User: The target is a DinB family protein from the Terrabacteria group.

Target sequence: MDLLDRMLGHDQWASARLLDLSRGLTDARMDQPFDVGHRTLRATFEHMISSVAFWTAMMAGQRVDVQPDDHLLAALIDRHKFSHAAFAAFARGVRDERRLDDTFVDHIGGRMTLGGGIIHVVLHDAEHRDEALHILRRLGVSDLPEVDHAIWDLTARGA

Starting minibinder: FTLRFDFTNPKPGALTLIAESDKGKEPDMDFYKDDDGNFHLIISDDEDEYEVVYDEDGNIIESDDLEEIAEKYDITEEDLQDIFDYLAPFY

Computed backbone of the complex, before any changes:
């Protein structure tokens, strides 16, 4: 298991845990606005999951369909599983083919490496997970799970 | 609604997409941010082209006939706001 496999394993698991934790929340709490990130927990999750699909398709030079209004929690959970599986498969393919230094043109005309784009997706997910945890804490949700990489490595790696 | 991003032939500086609707004609769309920080949504088909211009906060500040866009493509002003809210964070 190399660094990429560790990053991908943690990224998938950490987001899945926060989504699963949110299963007990009402729509009112999912949609309660705060002065952070995308204002609501639902919008934060939706953006995070949609961004994975968007960046994967852009790096791969492919088409992708998104339904931003398909954001019931059950749908977000399923969308996360699907989009992260596609991202992880793409990222491993780039590593295995030694294309991390190959470039693509991003949506604003900048030239990035595939390695840079892959890291951006993982870090972007981590930034939004922190925003989601902030919202969950302000909602008063008790027993918030640890989702950092160290806990994944100690408890979930190899599962 | 469904937004289809098509990166098979990437174009610098513009995000090409297709909006799918249950009732209307399915247009091509281009979305980009200009040098002044305003966002442009270009909605087109083989016959017509329409433009909607948003400021950085998502207010429509200039547009072609919104009623005509809604009638032809089944894209309401609420849909135009949803499109902005989804796409703008990528810029």
């Amino acid at each position: 298991m190399d660094l990429l496999d560790r990053m991908l394993g943690h990224d998938q698991w950490a987001s899945a845990r926060l989504l699963d934790l949110s299963r007990g929340l009402t729509d009112a709490r999912m949609d309660q606005p705060f002065d952070v990130g995308h204002r609501t927990l639902r919008a934060t999750f939706e953006h995070m999951i949609s961004s994975v699909a968007f960046w994967t398709a852009m790096m791969a030079g492919q088409r992708v369909d998104v339904q931003p209004d398909d954001h019931l929690l059950a749908a977000l959970i399923d969308r996360h599983k699907f989009s992260h599986a596609a991202f992880a498969a793409f990222a491993r393919g780039v590593r295995d083919e030694r294309r991390l230094d190959d470039t693509f043109v991003d949506h604003i005309g900048g030239r990035m490496t595939l390695g840079g784009g892959i890291i951006h997706v993982v870090l972007h997910d981590a930034e939004h997970r922190d925003e989601a945890l902030h919202i969950l804490r302000r909602l008063g949700v008790s027993d918030l799970p640890e989702v950092d990489h160290a806990i994944w490595d100690l408890t979930a790696r190899g599962a | 609604f469904t937004l289809r991003f098509d990166f098979t032939n990437p174009k610098p500086g513009a995000l090409t997409l297709i909006a799918e609707s249950d009732k209307g004609k399915e247009p091509d769309m281009d979305f980009y941010k200009d040098d002044d920080g305003n966002f442009h949504l270009i909605i087109s088909d083989d016959e017509d082209e329409y433009e909607v211009v948003y400021d950085e906060d998502g207010n429509i500040i200039e547009s072609d006939d919104l009623e005509e866009i809604a009638e032809k493509y089944d894209i309401t002003e609420e849909d135009l706001q949803d499109i902005f809210d989804y796409l703008a964070p990528f810029y």

Expert: Every structure and binding outcome here is computed, not measured.

User: The first round is K23→S, at a binder loop residue with no steady target contact. Is it predicted to improve binding, or is it a liability?

Expert: Neither; it's predicted to be neutral. Serine makes no steady contact either, and although binder P10 now touches target V105, the parent sequence stays.

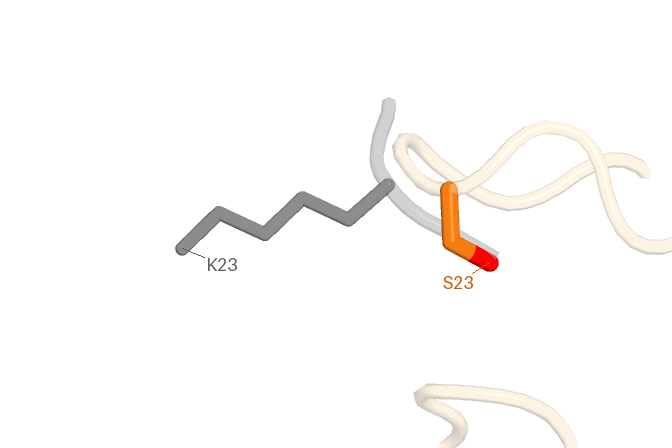
The K23→S site, with no target residue near enough to draw; close-ups show old side chains in gray, new ones in orange and target residues in blue. The close-ups each come from a single predicted structure, whose polar contacts are dashed; only those that persist from model to model count as bonds in the text.

User: L17→M changes a strand residue that has no stable contact with the target. Does the variant show enhanced predicted affinity?

Expert: Yes, enhanced, and it becomes the parent sequence. Methionine also stays off the target. Binder E20 no longer sits near the like-charged target D65, but that also happens with K23→S, so the contacts don't explain the gain.

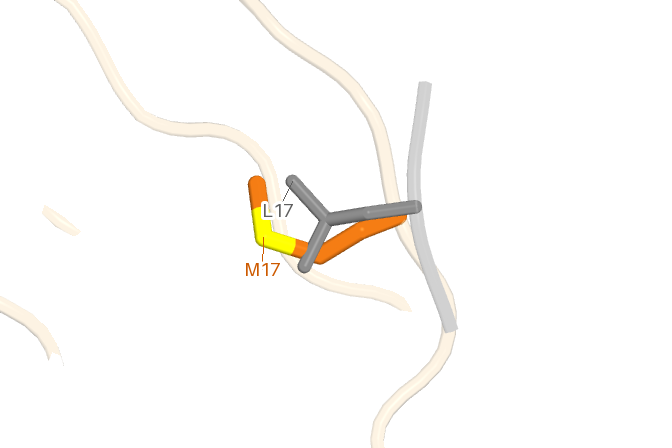
The L17→M site, with no target residue in range.

User: Binder F1, in the terminal loop, rests on target P68. Is the F1→Y variant predicted to bind less well?

Expert: Yes, weaker binding is predicted, so F1 stays. Tyrosine still rests on P68, and binder L3 and Y86 even gain contacts. The added hydroxyl may be unwelcome here, but the contacts show no clear cause.

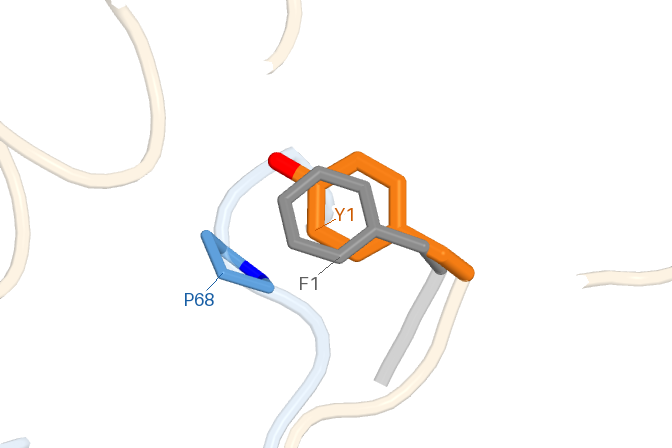
F1→Y beside target P68.

User: Binder Y91, at the other end, leans on target I108. Is Y91→T modelled as a stronger binder or a weaker one?

Expert: Neither; it's modelled as binding equivalently, and is not adopted. Threonine loses the I108 contact, which suggests that this ring contributes little.

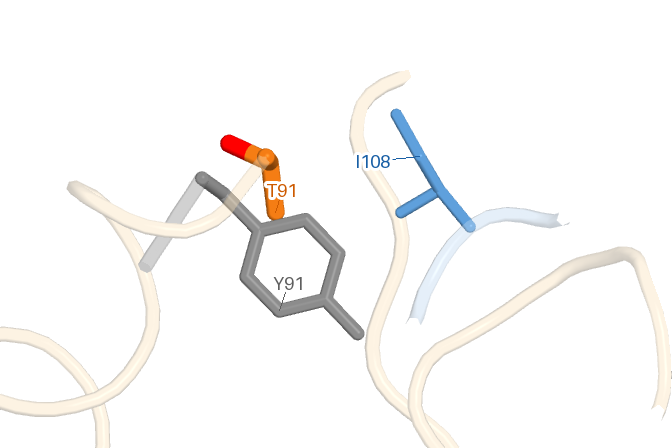
Y91→T beside target I108.

User: Binder F5, in the first strand, packs against target F54, V64 and V66 and shares a backbone hydrogen bond with V64. Does F5→K help predicted binding or hurt it?

Expert: It hurts, and the variant has no reliable docking position. Lysine probably fails because it puts a charge on a hydrophobic patch that the ring covered. F5 stays.

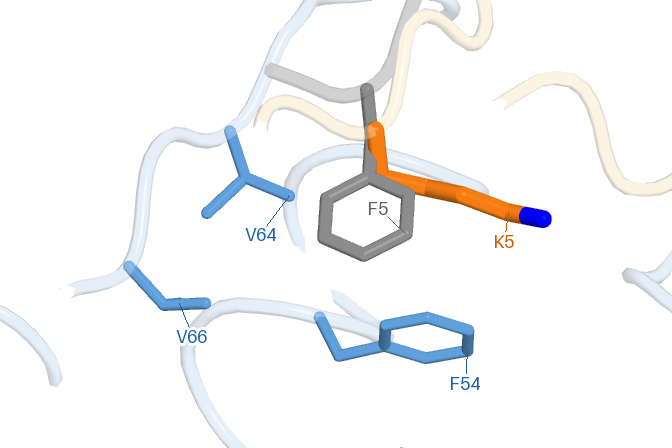
F5→K with target F54, V64 and V66.

User: I83→M alters a residue in the binder's second helix without lasting target contact. Is computed affinity enhanced?

Expert: No, comparable, so the parent sequence stands. Methionine makes no lasting contact either, though nearby binder Y86 picks up target P68.

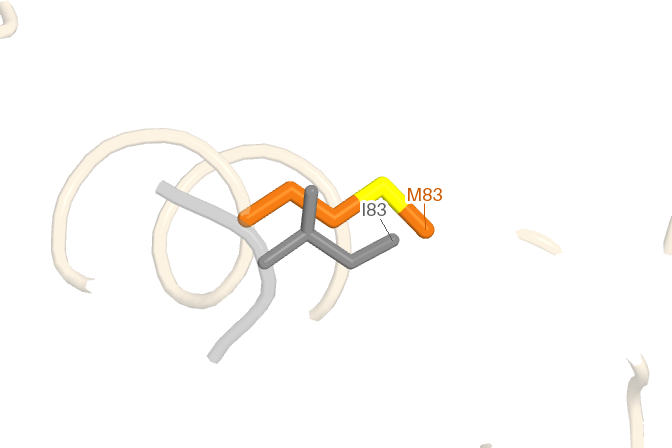
The I83→M site, with no target residue close enough to show.

User: In the binder, D6 forms a salt bridge with target R63, T8 touches target Q62 and R63, and D82 lies against the like-charged target D69. Is weaker binding expected from D6→N/T8→R/D82→Y?

Expert: Yes, weaker binding is expected, with no dependable arrangement of the complex, and all three are dropped. Removing an acid and adding arginine beside target R63 could turn attraction into repulsion, but the bulky tyrosine may share the blame.

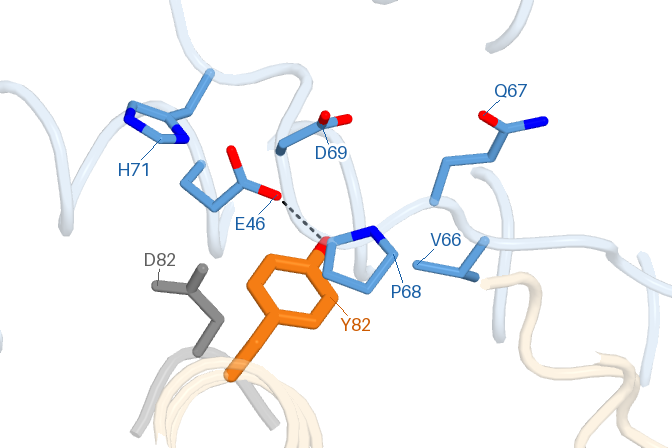
D82→Y with target residues including P68, D69 and H71.

User: Next is Y50→F/I75→L/Y86→E/Y91→F. Binder Y50 and I75 have no steady target contacts, helical Y86 packs against target S50 and V66, and Y91 against target I108. Is this a stronger or a weaker predicted binder?

Expert: A stronger one, and all four enter the parent sequence. Binder E86 hydrogen-bonds to target S50 and touches V66 and P68, while F91 reaches target H107 as well as I108. Binder F50 and L75 stay off the target. Elsewhere, binder F1 gains a backbone hydrogen bond to target D69, and L15 loses target F54. Giving the serine hydroxyl a polar partner plausibly helps, though no single substitution can be credited.

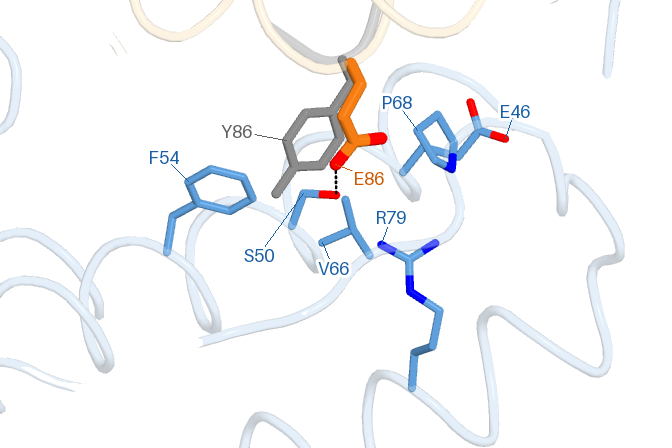
Y86→E with target residues including S50, V66 and P68.

User: Binder F1 contacts target P68 and D69, L3 pairs with target V66, and R4 forms a salt bridge with target D65. Binder F7 covers target A57, M58 and G61, with a backbone bond to Q62. Is F1→N/L3→I/R4→Y/F7→I a predicted improvement or a liability?

Expert: It's predicted to be a severe liability, with no trustworthy binding position, and is discarded. Losing two phenylalanines and a salt bridge probably undermines the pairing of binder and target strands, though the individual costs are unknown.

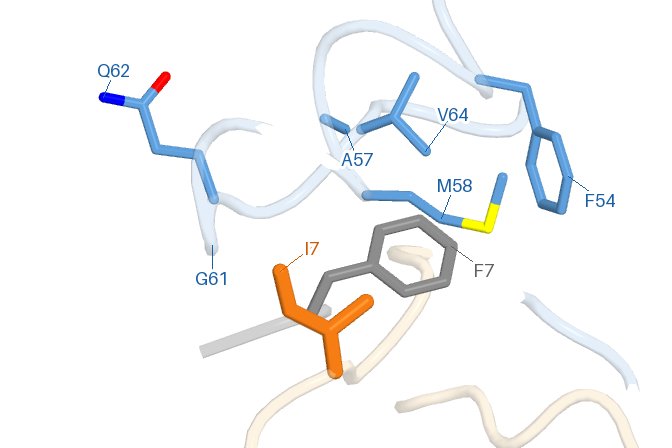
F7→I with target residues including F54, A57, M58 and G61.

User: Binder P12 grazes target H107, I108 and G109, E86 bonds to target S50, and P89 rests on target H38 and H47. Binder F90 lies on target S50, S51 and F54, with a backbone bond to H107. Does P12→L/E86→K/P89→M/F90→L enhance predicted affinity?

Expert: No, it's greatly diminished, and the complex cannot be placed with confidence. Reversing the charge at binder position 86 and replacing two well-seated rings may disrupt the fit against the target's helix. These effects can't be separated, and none of the four is kept.

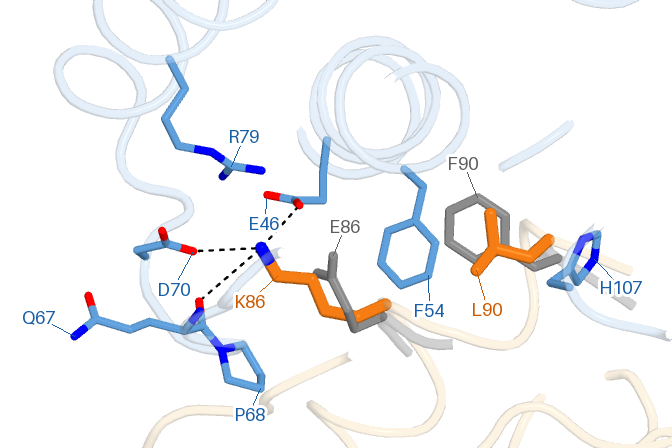
E86→K/F90→L with target residues including E46, F54, P68 and H107.

User: Binder A14, in a loop, just brushes target H107, while strand residues T16 and E20 make no steady contact. Is the A14→G/T16→N/E20→I variant expected to bind less well?

Expert: No; better binding is expected, and this becomes the parent sequence. Binder G14 forms a backbone hydrogen bond with target H107, while N16 and I20 remain out of contact. Binder L15 regains target F54 and F90 packs against target H107, though E86 leaves target V66 and nears the like-charged E46. Glycine's flexibility may let the loop settle against the target, but its effect isn't isolated.

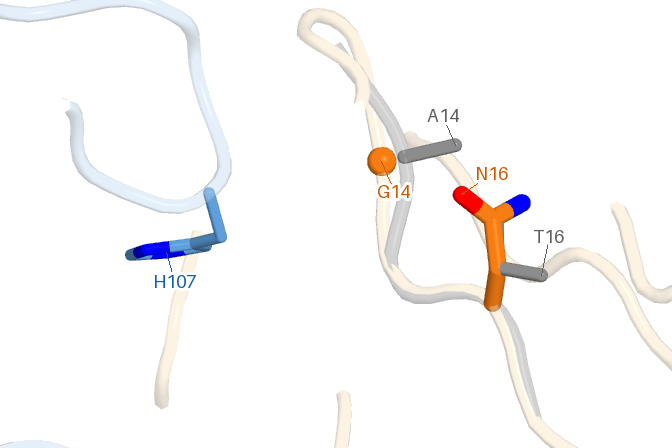
A14→G/T16→N with target H107.

User: P27→A changes a residue in the binder's third strand with no stable target contact. Stronger or weaker in the predictions?

Expert: A stronger predicted binder, so A27 is carried forward. Alanine has no stable contact either. Binder E86 is no longer near target E46, but binder D22 approaches target D69, trading one like-charge pairing for another. The benefit may be indirect, since alanine restores a backbone NH that proline lacks.

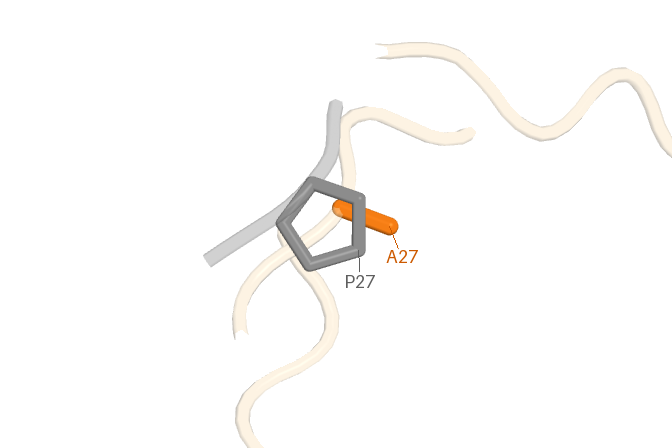
The P27→A site, with no target residue nearby to draw.

User: Binder D35 is a loop residue without steady target contact. Does D35→E help or hinder modelled binding?

Expert: Neither; it's modelled as neutral. Glutamate keeps the charge and likewise makes no contact, and the parent sequence is unchanged.

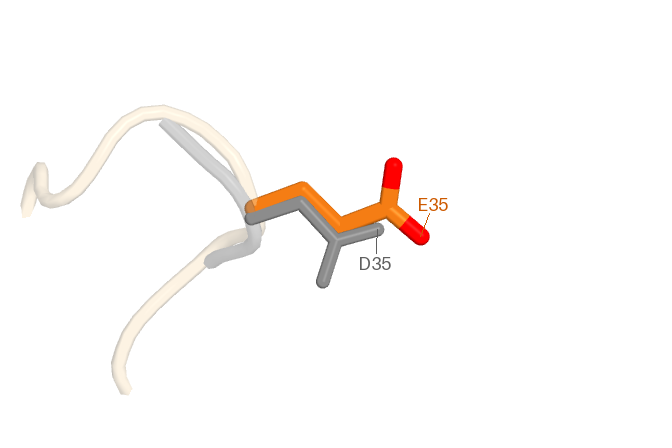
The D35→E site, with no target residue in range.

User: Binder T8 touches target Q62 and R63, G13 has a backbone hydrogen bond with target H107, and F91 packs against target H107 and I108. Does T8→H/G13→W/F91→N raise computed affinity?

Expert: No, computed affinity falls sharply, no credible docking emerges, and the set is dropped. Tryptophan may crowd a loop whose backbone lies against the target. Losing the terminal ring seems a less likely cause, since Y91→T is tolerated in an earlier parent sequence, but none of the three is tested alone.

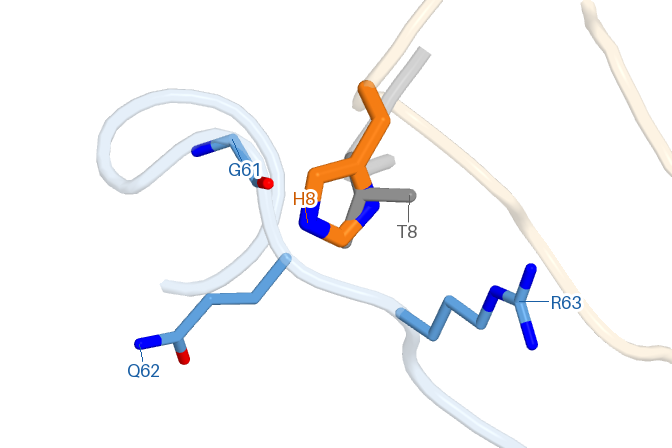
T8→H with target G61, Q62 and R63.

User: Binder L15, in the second strand, sits against target F54 and H107. Is weaker binding predicted with L15→I?

Expert: No, comparable binding is predicted. Isoleucine keeps both contacts, so either hydrophobic shape seems to serve. L15 stays.

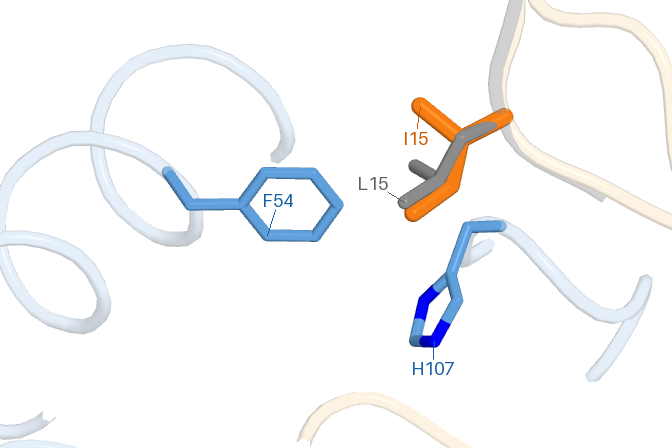
L15→I with target F54 and H107.

User: Binder A27 has no steady contact, D82 touches target P68 and D69 and hydrogen-bonds to H71, E86 bonds to target S50, and F91 rests on target H107 and I108. Is A27→P/D82→A/E86→F/F91→Y a stronger or a weaker predicted binder?

Expert: A weaker one, and it is not kept. Binder A82 retains only target P68, and F86 packs against target S50, F54 and V66 without the hydrogen bond. Binder Y91 keeps both contacts, and P27 has none. Binder G13 and G14 also lose their bonds to target H107, and L15 loses target F54. The new packing apparently cannot offset these losses, and the set also undoes the favorable P27→A.

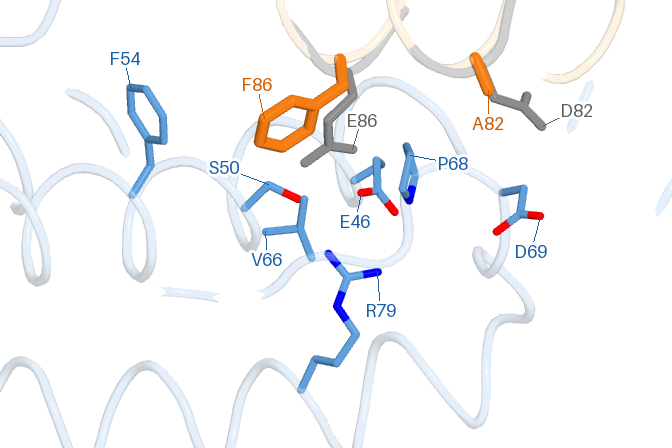
E86→F/D82→A with target residues including S50, F54, V66, P68 and D69.

User: Which design is best overall, and what does this target want from a binder?

Expert: The best is the parent sequence formed by P27→A, predicted to bind far better than the start, with a confidently modelled interface. It carries A14→G/T16→N/L17→M/E20→I/P27→A/Y50→F/I75→L/Y86→E/Y91→F.

Final sequence: FTLRFDFTNPKPGGLNMIAISDKGKEADMDFYKDDDGNFHLIISDDEDEFEVVYDEDGNIIESDDLEEIAEKYDLTEEDLQDIFDELAPFF

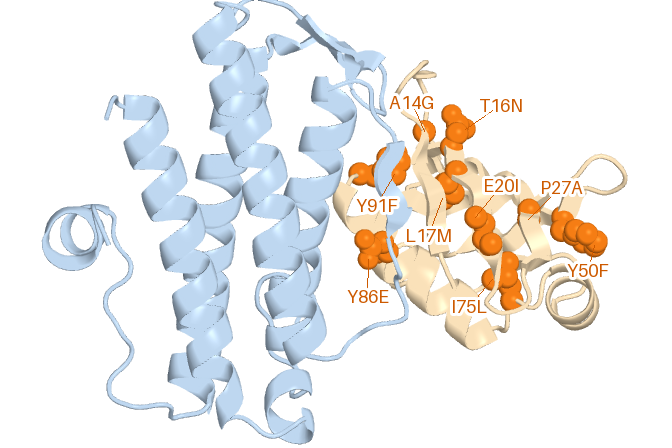
The final complex, with the target in pale blue, the binder in pale orange and side chains that differ from the start as orange spheres.

The predictions favor a binder edge whose L3, F5 and F7 pair backbone to backbone with target V66, V64 and Q62. Binder F5, F7 and F90 supply aromatic rings around target F54, joined by leucine or isoleucine at 15, while F1 covers target P68. Binder R4 and D6 offer complementary charges to target D65 and R63.

They also favor glycines at binder positions 13 and 14 for backbone bonds to target H107, and hydrogen-bond acceptors at 82 and 86 for target H71 and S50, though this evidence comes from combined substitutions. Binder position 91 appears more forgiving, and positions without target contact, such as 17 and 27, can still matter.

The predictions disfavor lysine at binder position 5 and tyrosine at 1. Less certainly, they warn against breaking the salt bridges, removing the rings at 7 and 90, or crowding the glycine loop.